The starting design is a 65-residue, three-helix minibinder that lies across helices and loops of a Fido domain-containing protein.

Target sequence: MTDSTDPAPRITDLSSIEPENFKFRNTQFLRADGHHYDNPHDESFLEQRKEIWRVRNGDLERVLEEFPTDRPLPEQCALWIHALVGKHFFPDANHRTAIVTLRKLLRDNGMEPGEWSTERVKRVRAESHDVRREIPPIHLDGLYEKDELYRVWLQFFGEVLPEEYR

Starting binder sequence: QKFSFFFSDEQQEVLLKLKDELWKNRGFGPDSQEAIREAVRSFVESFDDNFDTDDVFDILLLDFL

The predicted pose of the binder on its target:
Amino acid sequence: MTDSTDPAPRITDLSSIEPENFKFRNTQFLRADGHHYDNPHDESFLEQRKEIWRVRNGDLERVLEEFPTDRPLPEQCALWIHALVGKHFFPDANHRTAIVTLRKLLRDNGMEPGEWSTERVKRVRAESHDVRREIPPIHLDGLYEKDELYRVWLQFFGEVLPEEYR
Amino acid sequence: QKFSFFFSDEQQEVLLKLKDELWKNRGFGPDSQEAIREAVRSFVESFDDNFDTDDVFDILLLDFL
């Protein structure tokens, strides 16, 4: 059942991601004054990790529970990024956390996300930061809004996802 | 939940050393990505854990961007 009549793949199973999975990945991006930590027992590292782990699990659970599973994959990907970047649950690294968790979610749903050019990722992240700053904070409080932040990422996924996933 | 949401101390130390080496070498160029992916595969395999090589590689790559 691999011919052209198969439905396009979508994210339909989010059971592989729990709130702790976001926190674990966000922790891996911690830095001190722009430098990577090199000691897992560093007190500053441990203190910043505690702040990440204080994020309410219920808030992250809403992302998983309310995620739209009935939309085309490029829209799903853009909405996932919007949820994490727009809500800004973590003190830092929300884009990186959104991207890495999305790629895991795609693989766990039987897809291969492919190689996304580092140049394209840098460019879309910069544009994403710019457009997010222009959105009034009250409009960033909702999940899965189709605003300019969503549209930036929808265009990116239209370019980088394999054609068979669209 | 049977598995820790953290790398073990040993795993974290190895991962932090790998990040430090990448930083010093300024290195996610096209020629280095395969070498980095192999280092990640060795890391994941050496600790008999259920971590996914692709997931760890994505973390390292995004940490550089």

The binder's third helix sets Ile59 and Leu62 against a largely hydrophobic target patch around Phe29, Ile99 and Val100, while its aspartates pair with target Arg25, Arg31, Arg96, Arg103 and Arg107. Its first helix hydrogen-bonds to target Gln28, and its N-terminal phenylalanines reach toward target Phe24 and Trp53. All structures and binding outcomes here are computed predictions, not measurements. Each candidate is built on the incumbent, the best design so far, and compared with it.

The substitutions p.Lys19His/p.Asp55Phe in the binder are predicted to weaken binding. His19 drops the lysine's hydrogen bond to the target Gln28 backbone, and Phe55 trades salt bridges with target Arg25 and Arg107 for nonpolar contact in a different pose. Either polar loss could be responsible.

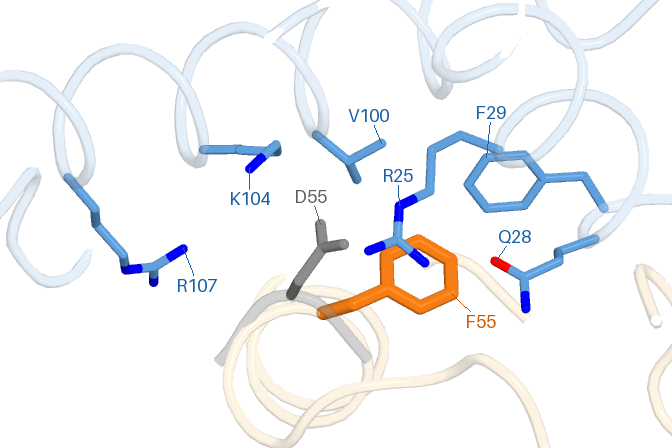
Close-up of p.Asp55Phe near target Arg25 and Arg107, with the old side chain gray, the new one orange and the target blue. In every panel, a dashed line is a polar contact in that particular model; the text counts only contacts that most of the models share.

Predicted binding, given p.Phe5Tyr/p.Phe7Met/p.Gln12Arg/p.Leu65Glu, drops sharply. The pose shifts: Tyr5 moves to target Phe24, Met7 disengages, and Arg12 lacks the hydrogen bond to target Gln28. Glu65 leaves target Thr118, Val121 and Lys122, so both ends of the binder give up hydrophobic contacts.

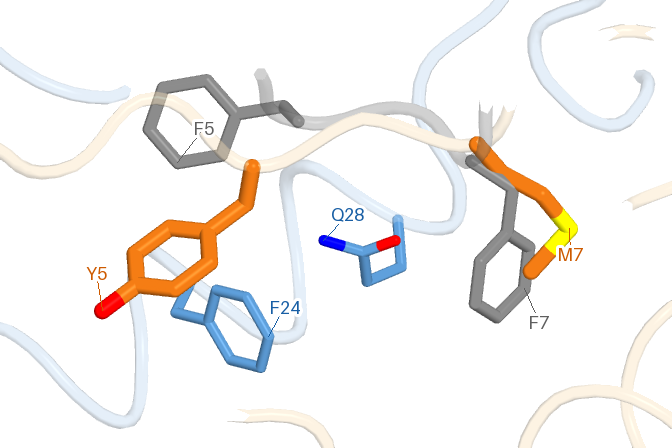
p.Phe5Tyr/p.Phe7Met near target Phe24 and Gln28, with the old binder overlaid on the new pose.

Variant p.Phe5His/p.Phe7Asp/p.Asp55Gly/p.Leu62Ile is predicted to be affinity-lowering. In a shifted pose, His5 loses steady contact, Gly55 cannot form salt bridges, and Ile62 no longer reaches target Val100. A hydrogen bond from Asp7 to target Asn21 and other new contacts apparently fail to compensate.

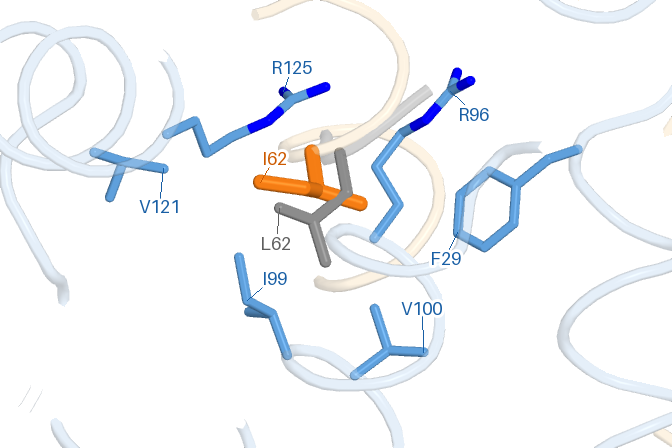
p.Leu62Ile among target Phe29, Ile99 and Val100.

The predicted affinity of the p.Phe6Tyr variant comes out ahead. The ring leaves target Arg49 and Trp53 for Phe24, where an aromatic side chain with a polar tip plausibly suits the partly exposed surface. This candidate becomes the incumbent.

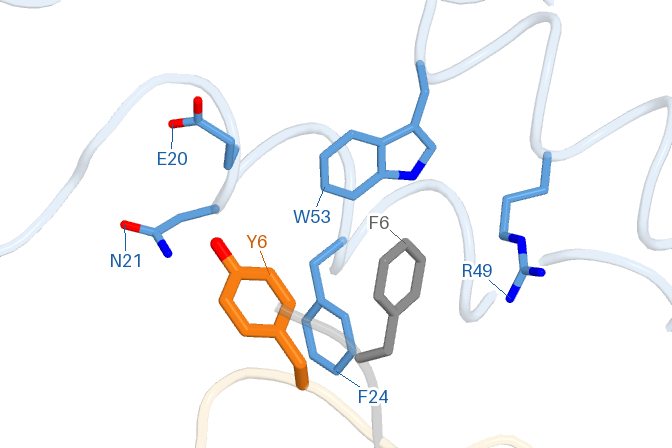
p.Phe6Tyr with target Phe24, Arg49 and Trp53.

The substitution p.Ile59Leu weakens modelled binding. Leucine keeps target Gln28 and Phe29 and adds Arg25 and Val100, while binder Asp52 loses the incumbent's salt bridge to target Lys104. The contacts give no clear cause, and touching more residues is evidently not enough.

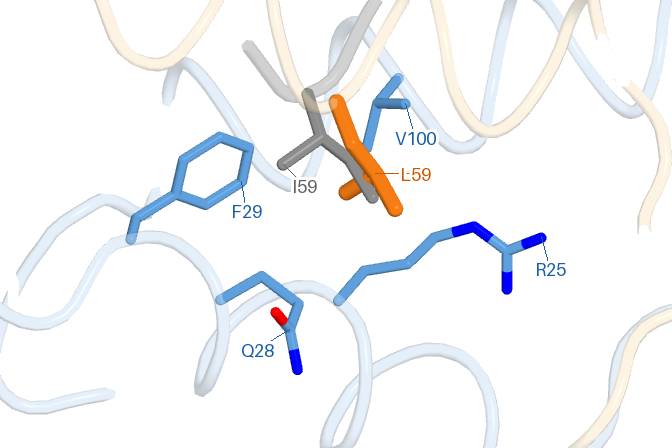
p.Ile59Leu beside target Arg25, Gln28, Phe29 and Val100.

Given p.Phe5Lys/p.Leu16Phe, computed binding drops. Phe16 meets target Phe45 just as the leucine does, but the pose shifts and Lys5 gives up the ring's contact with target Lys104. A positive charge may be unwelcome near that lysine, though its effect is not isolated.

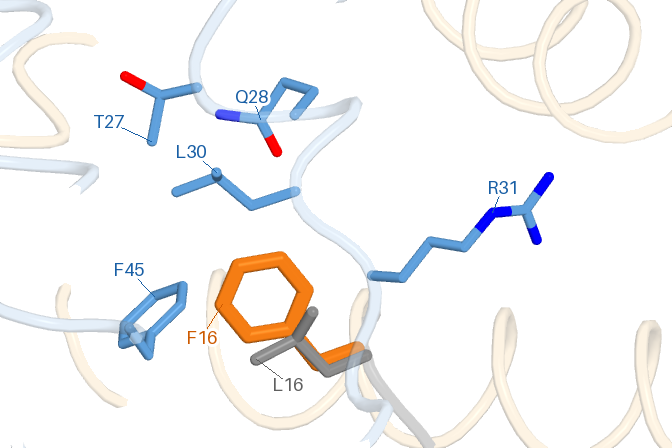
p.Leu16Phe near target Gln28 and Phe45.

Variant p.Tyr6Val/p.Arg37Tyr/p.Asp54Tyr/p.Leu62Gln is predicted to be strongly affinity-lowering, and it cannot be placed reliably on the target. It removes the ring that meets target Phe24 and the arginine that pairs with target Glu115. It also offers a polar glutamine to the hydrophobic patch.

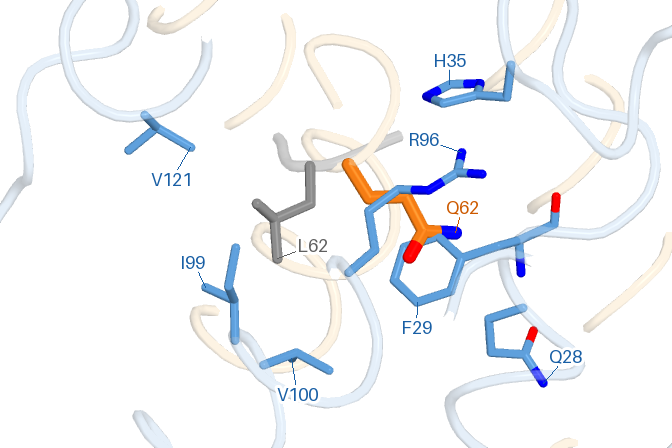
p.Leu62Gln overlaid on the earlier pose, by target Phe29, Ile99 and Val100.

The expected affinity of p.Gln33Asp falls behind the incumbent's. Binder Gln33 only grazes target Glu115 and Thr118, and the aspartate retains just the faint Thr118 contact. Repulsion from Glu115 is a plausible cause, although binder Ile59 also slips off target Phe29.

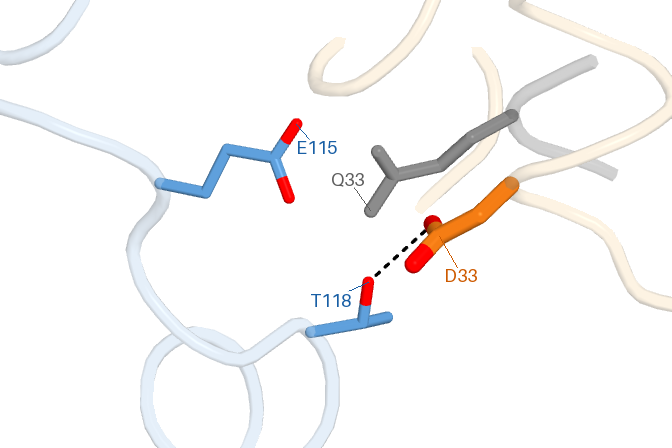
p.Gln33Asp with target Glu115 and Thr118.

In the binder, p.Tyr6Met/p.Asp55Glu weakens predicted binding. Met6 still meets target Phe24, though without a ring, and the longer Glu55 pairs with target Arg25 but not Arg107. Binder Asp52 also parts from target Lys104, leaving the cause ambiguous.

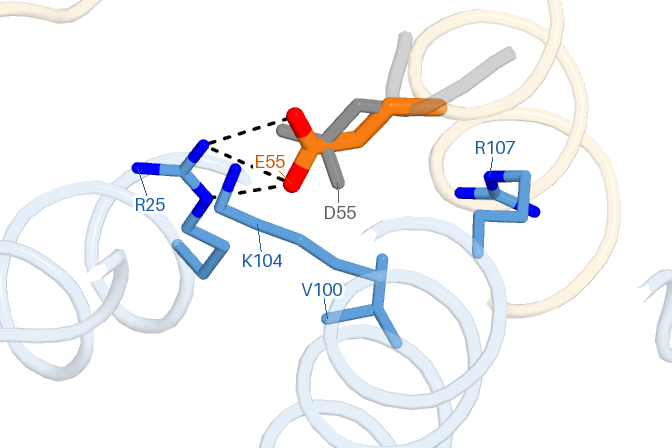
p.Asp55Glu near target Arg25, Lys104 and Arg107.

Modelled binding, given p.Ile59Met, drops. Methionine spreads over target Phe24, Arg25, Gln28 and Val100 but leaves Phe29. A flexible chain may fit this site less snugly than a branched one.

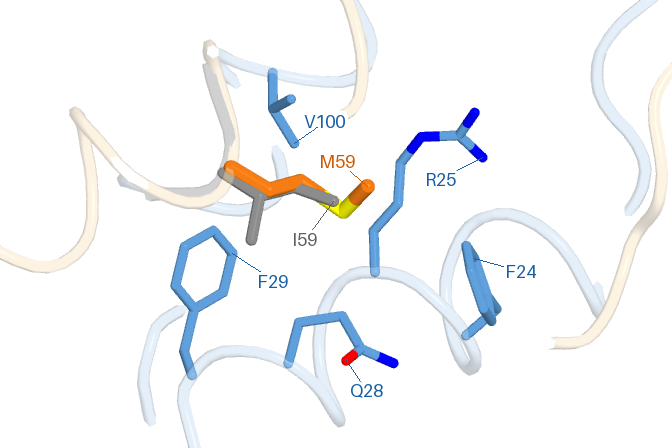
p.Ile59Met among target Phe24, Arg25, Gln28, Phe29 and Val100.

Variant p.Leu16Val/p.Asp52His/p.Asp55Met/p.Leu62Val is computed to be strongly affinity-lowering, with no dependable binding position. It shortens the leucines facing target Phe45 and the hydrophobic patch, and removes acids that pair with target Lys104, Arg25 and Arg107. Packing and charge complementarity probably suffer together.

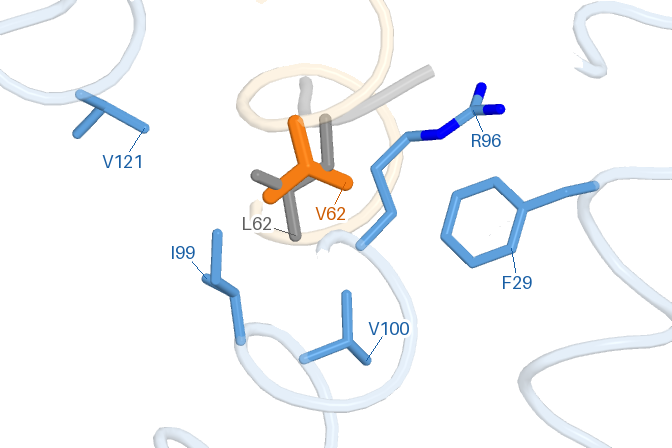
p.Leu62Val near target Phe29, Ile99 and Val100.

The predicted affinity of the p.Asp54Ser variant comes out about even, and the incumbent stays. Serine rests against target Arg107 as the aspartate does, suggesting that this charge is dispensable. The link from binder Asp52 to target Lys104 disappears too, at little apparent cost.

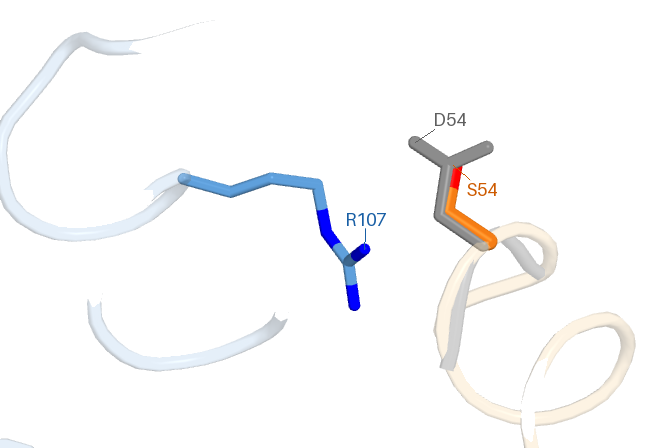
p.Asp54Ser beside target Arg107.

The pair p.Leu61Phe/p.Leu62Gly is predicted to weaken binding greatly, and the placement becomes uncertain. Phe61 adds bulk where leucine meets target Thr118, while Gly62 leaves nothing to cover the hydrophobic patch. Glycine may also loosen the helix.

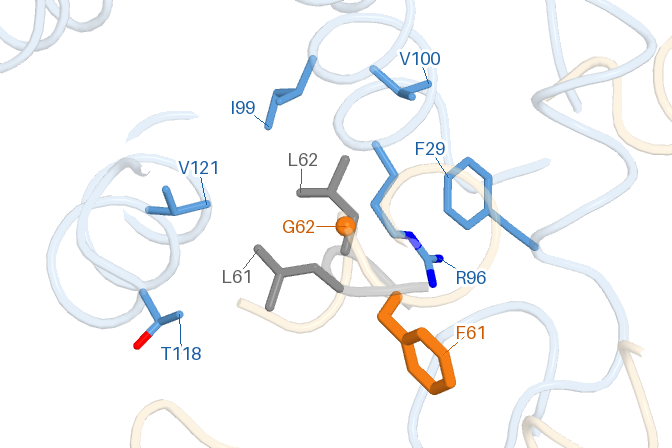
p.Leu61Phe/p.Leu62Gly overlaid on the earlier pose, near target Phe29, Val100 and Thr118.

Given p.Asp9Pro/p.Lys19Gln, expected binding drops steeply, and no trustworthy complex emerges. Binder Asp9 only brushes target Arg49, but proline could alter the first helix's backbone. Glutamine may also be too short to reproduce the lysine's hydrogen bond to the target Gln28 backbone.

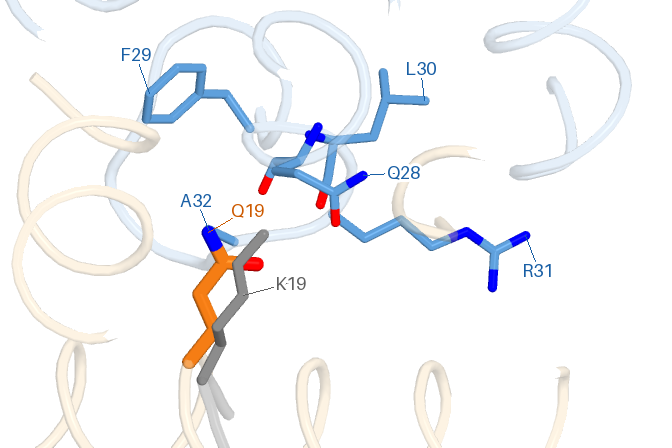
p.Lys19Gln overlaid on the earlier pose, by target Gln28 and Leu30.

Variant p.Leu15Phe/p.Leu16Phe is predicted to be affinity-enhancing. Phe15 turns a glancing contact with target Gln28 into real packing, and Phe16 adds Gln28 while keeping target Phe45. The broad rings seem to enclose the glutamine better than leucines do, and both carry forward in the new incumbent.

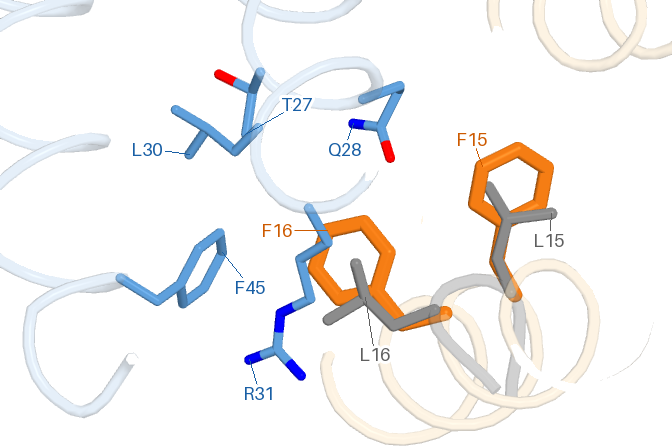
p.Leu15Phe/p.Leu16Phe around target Gln28 and Phe45.

The modelled affinity of p.Gln33Arg/p.Ile59Leu/p.Leu62Phe/p.Asp63Ser comes out ahead. Arg33 forms a salt bridge with target Glu115 and hydrogen-bonds to Thr118 and the Trp116 backbone. Phe62 keeps target Ile99 and Val100 while exchanging Phe29 and Arg96 for Arg103 and Val121, and Leu59 covers target Arg25, Gln28 and Phe29. Ser63 gives up the salt bridge to target Arg96. All four carry forward, with no individual credit: Leu59, unfavorable alone earlier, may be a passenger or may suit its new neighbors.

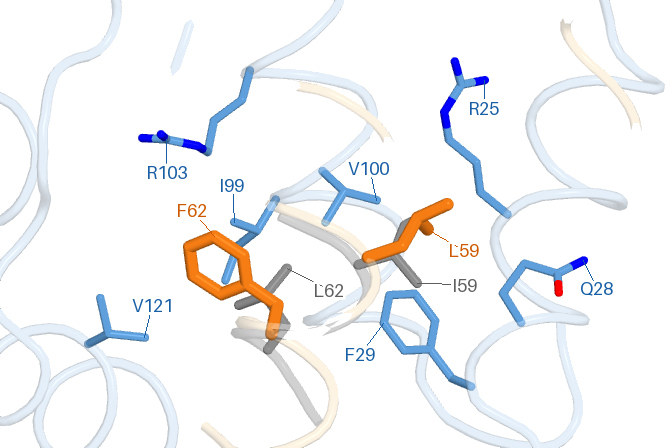
p.Ile59Leu/p.Leu62Phe among target Phe29, Ile99, Val100, Arg103 and Val121.

The substitution p.Phe15Thr greatly weakens predicted binding. The small threonine scarcely reaches target Gln28, and binder Arg33 loses its hydrogen bond to the target Trp116 backbone. This single change suggests that the ring at 15 helps seat the whole binder.

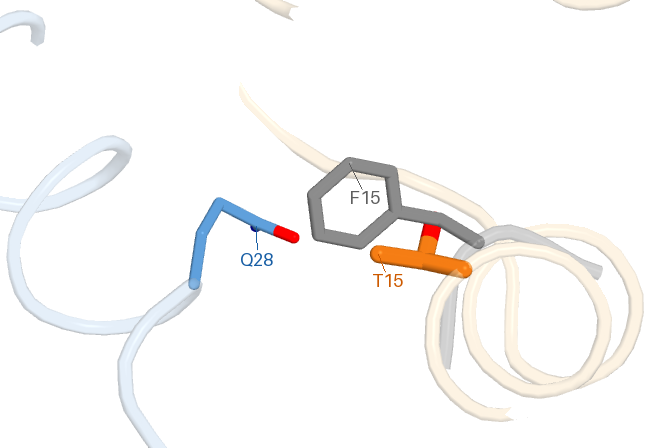
p.Phe15Thr beside target Gln28.

Computed binding, given p.Asp54Asn/p.Leu65Ile, stays roughly level. Asn54 still lies against target Arg107. Ile65 preserves contact with target Thr118, Val121 and the Arg125 backbone hydrogen bond while adding Lys122. Both changes look tolerated, but neither is carried forward.

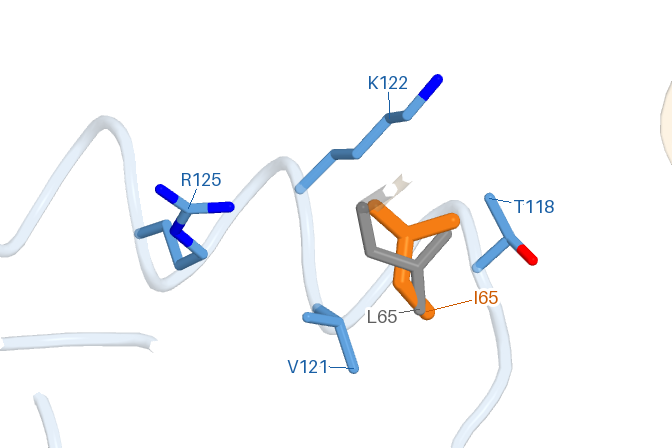
p.Leu65Ile with target Thr118, Val121, Lys122 and Arg125.

Variant p.Tyr6Asn/p.Gln12Glu/p.Asp54Glu/p.Leu65Tyr is predicted to be affinity-lowering. Glu12 gains a salt bridge to target Arg49, and Glu54 stays against target Arg107. However, Asn6 lacks the hydrogen bond that Tyr6 makes to target Asn21, Tyr65 leaves target Val121, and binder Phe7 comes off target Phe24. These losses may outweigh the added charge pair.

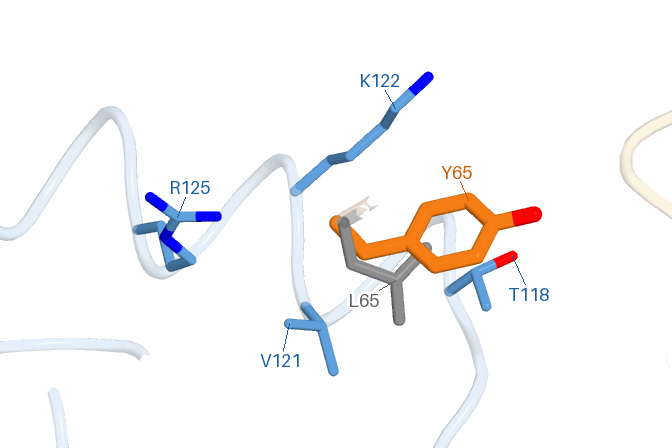
p.Leu65Tyr near target Thr118, Val121 and Lys122.

The best design overall is p.Phe6Tyr/p.Leu15Phe/p.Leu16Phe/p.Gln33Arg/p.Ile59Leu/p.Leu62Phe/p.Asp63Ser. It is predicted to bind far better than the starting design, with a confidently modelled interface.

Final binder sequence: QKFSFYFSDEQQEVFFKLKDELWKNRGFGPDSREAIREAVRSFVESFDDNFDTDDVFDLLLFSFL

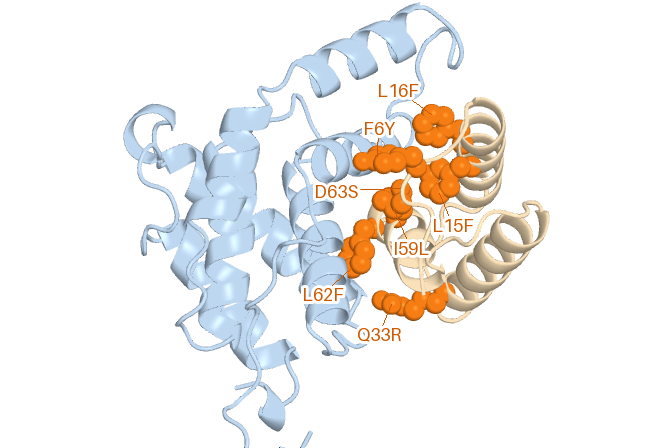
The final complex, with the target pale blue, the binder pale orange and side chains that differ from the start as orange spheres.

Against this target, the predictions favor aromatic rings around target Gln28 and Phe24. The clearest cases are phenylalanine at binder position 15 and tyrosine at 6, accompanied by Phe7 and Phe16, with binder Gln12 and Lys19 supplying hydrogen bonds. They also favor a large hydrophobic residue at 62 over target Ile99 and Val100, and branched aliphatic residues at 59 and 65.

The favored charges complement the target: acids at binder 55 and 58 face target Arg25, Arg103 and Arg107, and arginine at 33 faces target Glu115. Position 54 tolerates small neutral polar residues. The predictions argue against threonine at 15, aspartate at 33 and methionine at 59. On evidence from combined substitutions only, they also discourage shrinking 62 or making it polar, removing the N-terminal rings, and replacing Lys19 or Asp55.